# Nanobody variants against a bacterial AMP-binding enzyme

Target, a bacterial AMP-binding enzyme (possibly one domain of it): GPFDVESALIEHPAVIEAAVIGKPDPERTELVKAFVVLQPQFRADAALAEELKQHVRKRLSAHAYPREVEFVDELPKTPSGKIQRFLLRNQEIAKAQAGVN

Starting nanobody, numbered sequentially along the chain: QVQLQESGGGLVQPGGSLRLSCAASGLPIAYMNFGWFRQAPGKEREFVAMIRRSGGSTDYADSVKGRFTISRDNGKNTVYLQMDSLKPEDTAVYYCAASYLPNKRFRKQEGYVSWGQGTQVTVSS

All structures and binding outcomes here are computed predictions, not measurements.

## 1. N103S

Binder N103, in CDR3, has no lasting contact with the target. With N103S, the binder is predicted to bind more tightly. S103 makes no lasting contact either, so the contacts do not explain the gain. This variant becomes the baseline.

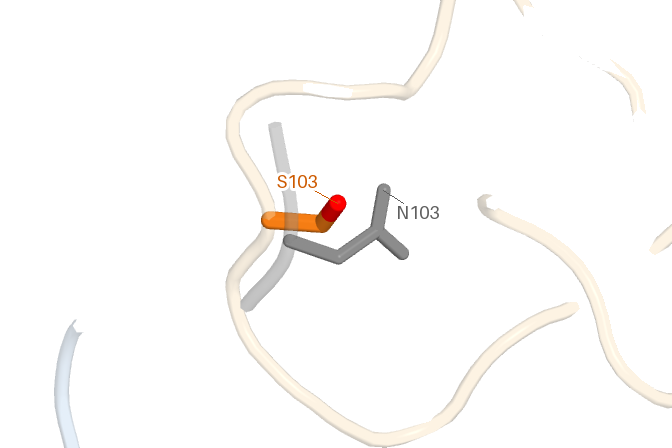
N103S, with no target residue near enough to draw; close-ups show old side chains in gray, new ones in orange and target residues in blue. Only one of the repeated predictions is pictured each time, with dashes for its possible hydrogen bonds; some don't hold up in repeat predictions, and the text doesn't count them.

## 2. S57R and P102L

Binder S57 in CDR2 makes no stable contact, while P102 in CDR3 rests against target E74, L75 and P76. The prediction is a regression from the baseline. R57 finds no partner, and L102 keeps only E74. Proline's compact ring may suit this target loop better than leucine, though the two replacements are not separated here.

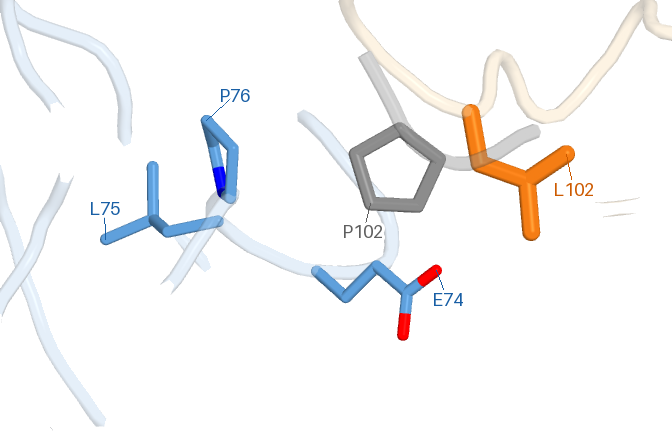
P102L beside target E74, L75 and P76.

## 3. R53I and L101G

Binder R53 in CDR2 hydrogen-bonds to target Q84, and L101 in CDR3 lies against P76, L88 and Q91. Replacing both greatly weakens predicted binding. The variant has no reliable placement on the target. Isoleucine cannot supply the hydrogen bond and glycine has no side chain to bury, so either loss could be responsible.

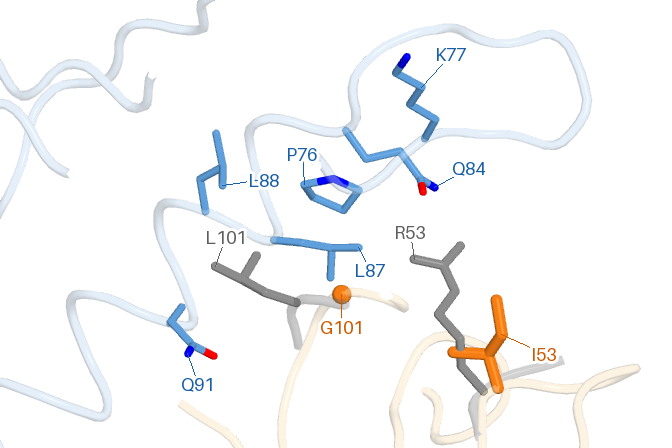
R53I and L101G overlaid on the baseline pose, near target P76, Q84, L88 and Q91.

## 4. R53W, P102L and K104I

Binder R53 bonds to target Q84, P102 meets E74 through P76, and K104 in CDR3 lies against D73. Under these replacements, computed affinity falls sharply. The binding geometry becomes uncertain, and the loss cannot be assigned to any one change.

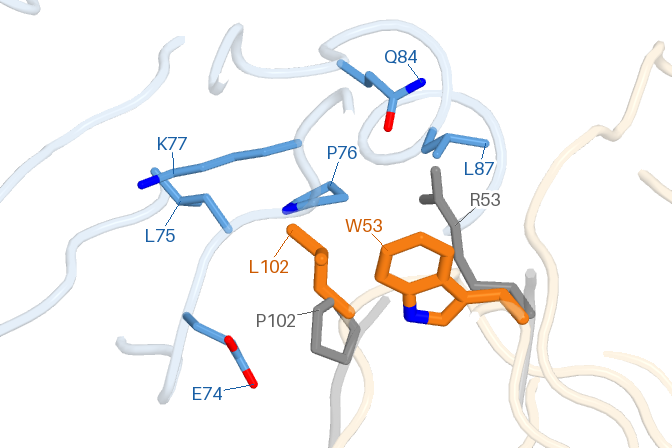
R53W and P102L overlaid on the baseline pose, near target E74, P76, K77 and Q84.

## 5. P102L

Now only binder P102, the contact for target E74, L75 and P76, is replaced. The change hurts predicted binding. L102 merely grazes D73, and new contacts from binder L101 to V72 and Q91 do not compensate. Leucine alone is enough for a loss, perhaps because it fits the target loop poorly or relaxes a CDR3 shape that proline holds.

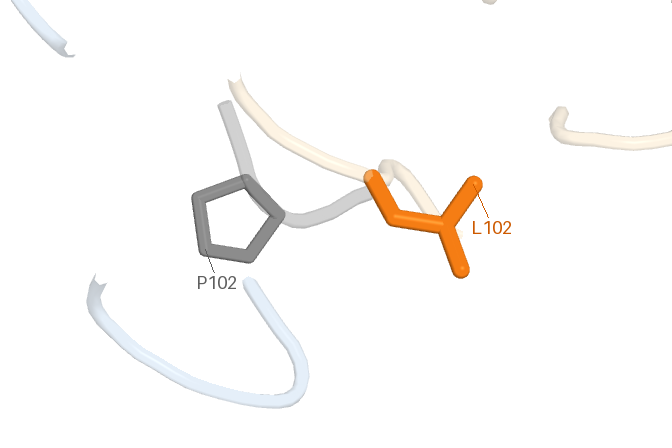
P102L with the baseline binder overlaid on the new pose, where no target residue is near enough to draw.

## 6. S57R, Y100F and F106W

Binder Y100 in CDR3 lies along target helix residues L87, N90 and Q91, with its backbone hydrogen-bonded to Q91. S57 and CDR3 residue F106 have no stable contacts. The variant is expected to bind more avidly than the baseline.

F100 preserves all of tyrosine's contacts, suggesting that the hydroxyl is dispensable, while R57 and W106 form no lasting ones. The contacts do not reveal which replacement helps. All three carry forward.

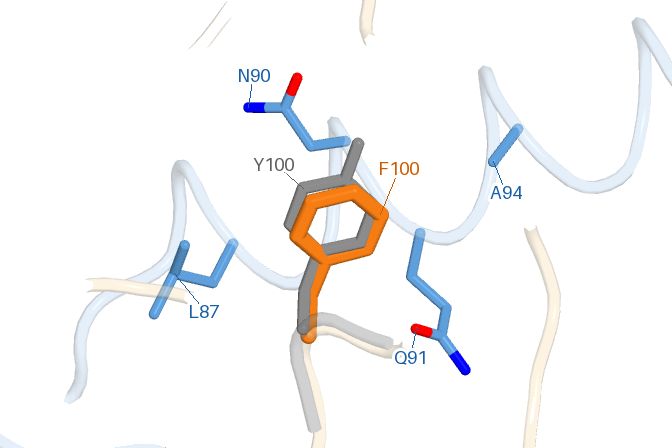
Y100F against target L87, N90, Q91 and A94.

## 7. L27R, R53N and F100Y

Binder L27 in CDR1 brushes target F86, L87 and N90, R53 bonds to Q84, and F100 covers L87, N90 and Q91. With these replacements, the binder is predicted to bind less tightly.

R27 gains a hydrogen bond to N90, binder R52 forms a salt bridge with E74, and Y100 keeps the ring's contacts. However, N53 loses hold of the target and binder P102 leaves L75. Asparagine's short reach is a plausible cause, though it is not isolated.

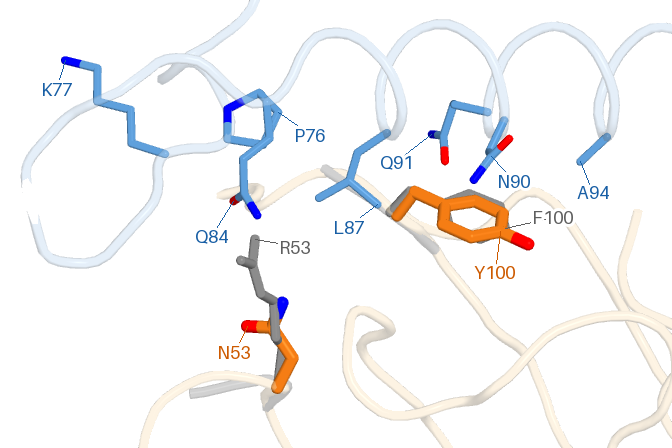
R53N and F100Y near target K77, Q84, L87, N90 and Q91.

## 8. L101I and P102V

Binder L101 touches target F35, P76, L88 and Q91, and P102 touches E74 through P76. The pair is a predicted improvement on the baseline.

I101 retains F35 and Q91. V102 sits against D73 and E74 and forms a backbone-to-backbone hydrogen bond with D73. Binder K104 gains a similar bond with F71 and a contact with A44, while R52 makes a salt bridge with E74. Valine has the backbone NH that proline lacks, and both new residues are beta-branched, which may favor an extended CDR3 alongside the target strand. Both carry forward, sharing the credit.

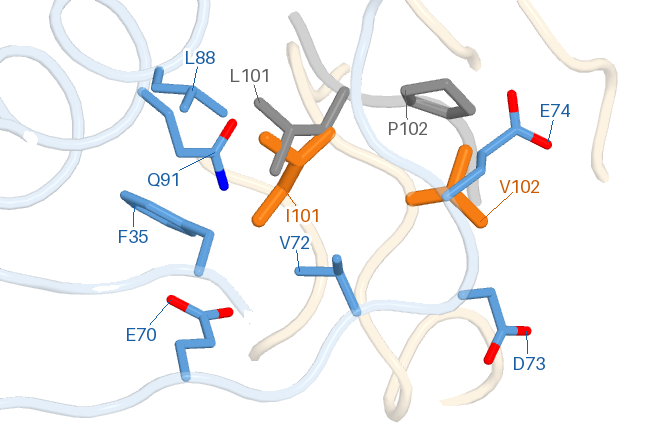
L101I and P102V near target F35, D73, E74 and Q91.

## 9. G56D and V102L

Binder G56 in CDR2 has no stable contact, and V102 touches target D73 and E74, bonding to the D73 backbone. These replacements greatly weaken modelled binding.

D56 finds no partner, and L102 touches only E74. The backbone bonds to D73 and F71 disappear, as does a baseline hydrogen bond from binder W106 to D73. I101 picks up P76 and L88, but leucine at 102 may disturb the backbone pairing. G56D could also contribute.

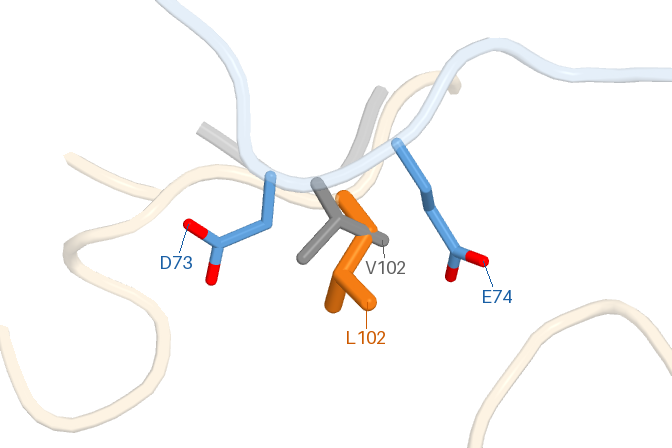
V102L beside target D73 and E74.

## 10. R53W, V102L and K104I

Binder R53 hydrogen-bonds to target Q84 and the K77 backbone, and V102 pairs with D73. K104 touches A44 and F71 through D73, with a backbone bond to F71 and a salt bridge to D73. Under these replacements, predicted affinity drops steeply. No dependable complex emerges, and with three contact points changed together, the cause is unresolved.

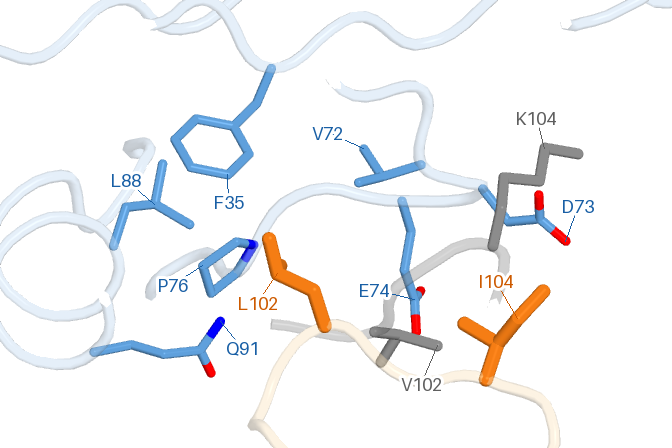
V102L and K104I near target V72, D73, E74 and P76.

## 11. R53Y

This variant changes only binder R53, which bonds to target Q84 and the K77 backbone. The replacement badly hurts predicted binding, and the binder no longer settles in a credible position. A rigid ring with one hydroxyl probably cannot imitate arginine's long, flexible chain and multiple hydrogen-bond donors.

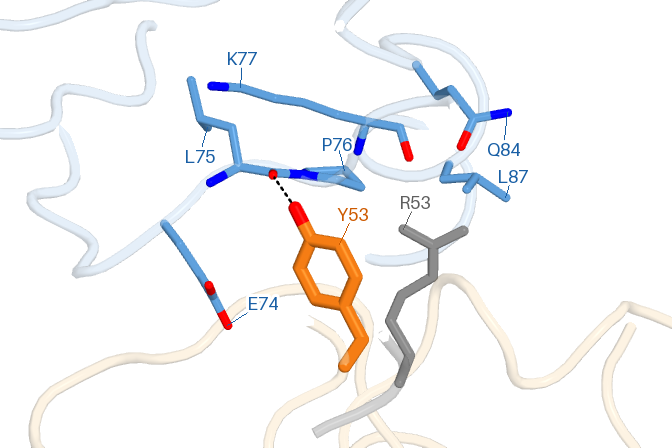
R53Y near target P76, K77, Q84 and L87.

## 12. V102T

Binder V102 lies against target D73 and E74 and bonds to the D73 backbone. With threonine there, the binder is expected to bind far less avidly than the baseline.

T102 keeps the backbone bond and even adds a hydrogen bond to E74, so the contacts do not readily explain the loss. Threonine has nearly valine's shape, and the cost of stripping water from its hydroxyl may outweigh the new bond.

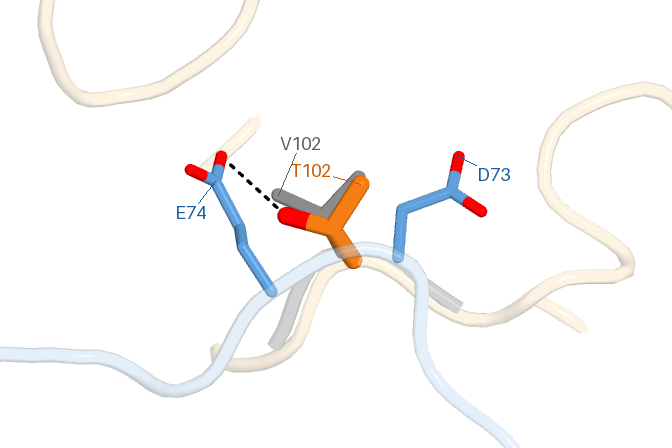
V102T beside target D73 and E74.

## 13. R53W and V102L

Binder R53 bonds to target K77 and Q84, while V102 engages D73 and E74. With both replaced, the binder is predicted to bind much less tightly.

W53 rests against P76 and K77 but makes neither of arginine's hydrogen bonds. L102 keeps valine's contacts this time, yet binder K104 loses its backbone bond to F71. Added nonpolar contact apparently does not make up for the missing bonds.

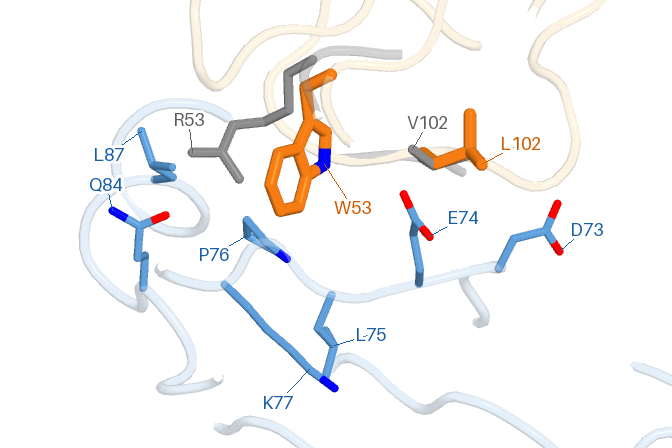
R53W and V102L near target D73, E74, P76, K77 and Q84.

## 14. R53N and F100S

Binder R53 holds target K77 and Q84, and F100 covers L87, N90 and Q91. The prediction is a large regression from the baseline, with no trustworthy binding geometry. Variant 7 stays docked with N53 and an aromatic residue at 100, which suggests that losing the ring adds to the damage, although the backgrounds differ.

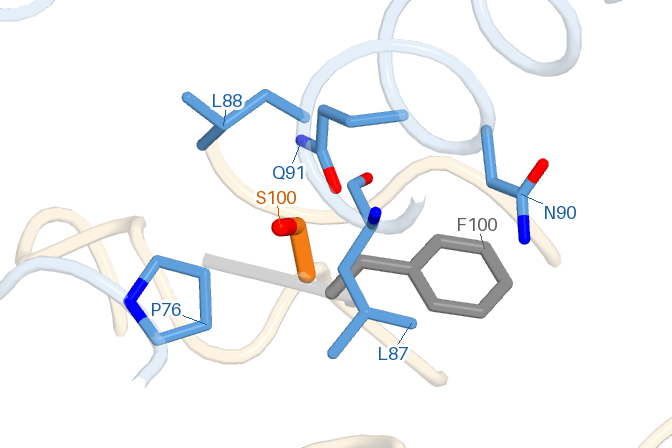
F100S overlaid on the baseline pose, near target L87, N90 and Q91.

## 15. F100Q and V113E

Binder F100 lies on target L87, N90 and Q91, and V113 in CDR3 meets Q91, A94 and K95 on the same helix. Replacing both severely weakens predicted binding, and the variant cannot be placed with confidence. This helix face probably prefers nonpolar partners despite the nearby lysine, but neither replacement is tested alone.

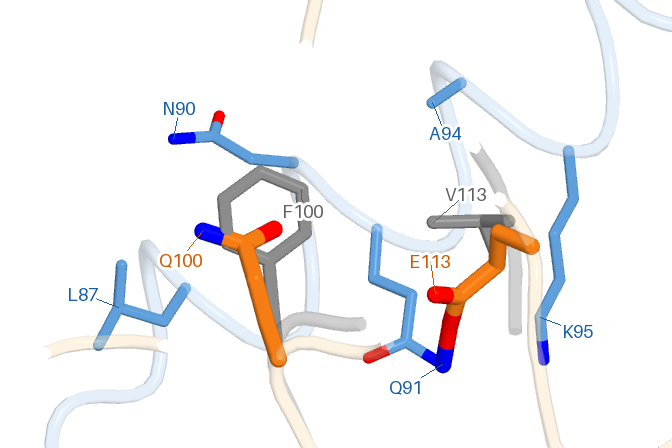
F100Q and V113E near target L87, N90, Q91, A94 and K95.

## 16. K104I and E110S

Binder K104 touches target A44 and F71 through D73, with a backbone bond to F71 and a salt bridge to D73. E110 in CDR3 has no stable contact. Under these replacements, predicted affinity rises.

I104 gives up the salt bridge and A44 but keeps the backbone bond and lies against F71 and V72. S110 makes no lasting contact, while binder R53 gains L87 and I101 gains L88. Isoleucine may suit this nonpolar strand, though E110S may share the credit. The losses in variants 4 and 10, which also contain I104, plausibly stem from their changes at 53 and 102. Both replacements carry forward.

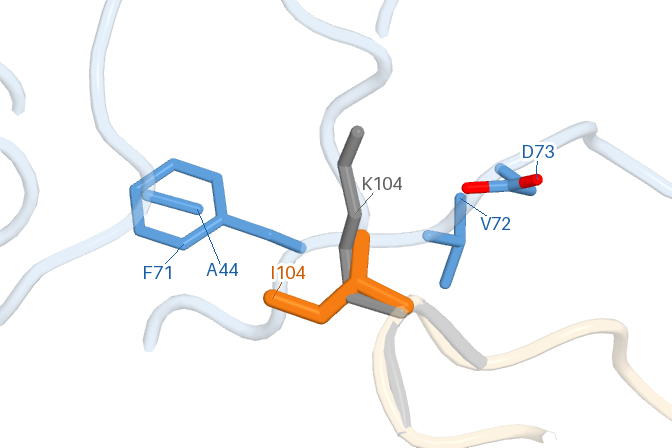
K104I near target A44, F71, V72 and D73.

## 17. F100Y, V102Q and I104Y

Binder F100 covers target L87, N90 and Q91, V102 pairs with D73, and I104 pairs with F71. Together, the replacements badly hurt predicted binding.

Y100 and Q102 keep their predecessors' contacts. Y104 spreads over A44 and F71 through D73 but loses the F71 backbone bond, and binder R53 leaves L87. The larger side chains may disrupt strand pairing, although none is isolated. The baseline stands.

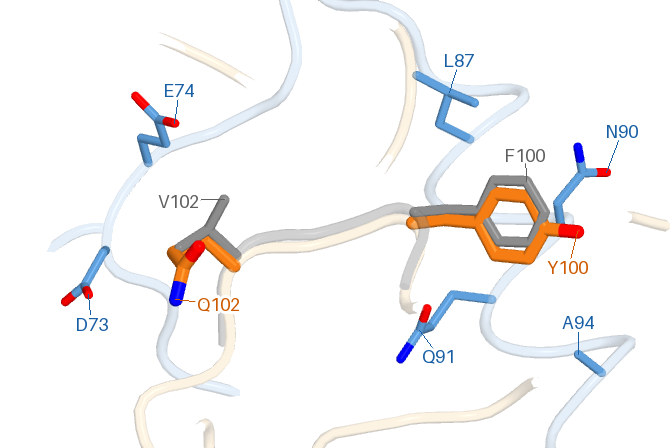
F100Y and V102Q near target D73, E74, L87, N90 and Q91.

## What the target wants from a binder

Variant 16 is the best design, with a confidently modelled interface and much stronger predicted binding than the start. It carries S57R, Y100F, L101I, P102V, N103S, K104I, F106W and E110S.

Final sequence: QVQLQESGGGLVQPGGSLRLSCAASGLPIAYMNFGWFRQAPGKEREFVAMIRRSGGRTDYADSVKGRFTISRDNGKNTVYLQMDSLKPEDTAVYYCAASFIVSIRWRKQSGYVSWGQGTQVTVSS

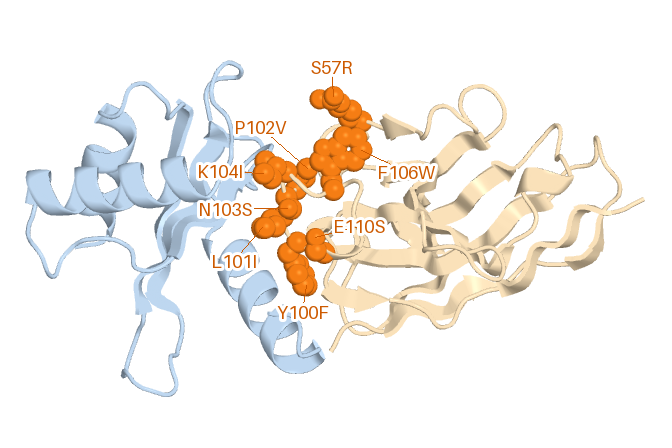
The final complex, with the target in pale blue, the binder in pale orange and side chains that differ from the start as orange spheres.

Along the target's helical surface, the predictions favor aromatic and nonpolar binder residues: Y31 against F86 and L87, F100 against L87, N90 and Q91, I101 against L88, Q91 and nearby F35, and V113 against Q91, A94 and K95. Beside the target strand and its adjoining loop, they favor nonpolar, beta-branched V102 and I104, whose backbones bond to D73 and F71. In CDR2, they favor R53 for hydrogen bonds to K77 and Q84, with R52 forming salt bridges to D73 and E74.

The clearest changes to avoid are replacing R53, which fares worse in every variant that does so, and putting leucine or threonine at 102. Combinations with glycine at 101, glutamine at 102, tyrosine at 104, serine or glutamine at 100, or glutamate at 113 are also disfavored, with less certainty about each residue's part.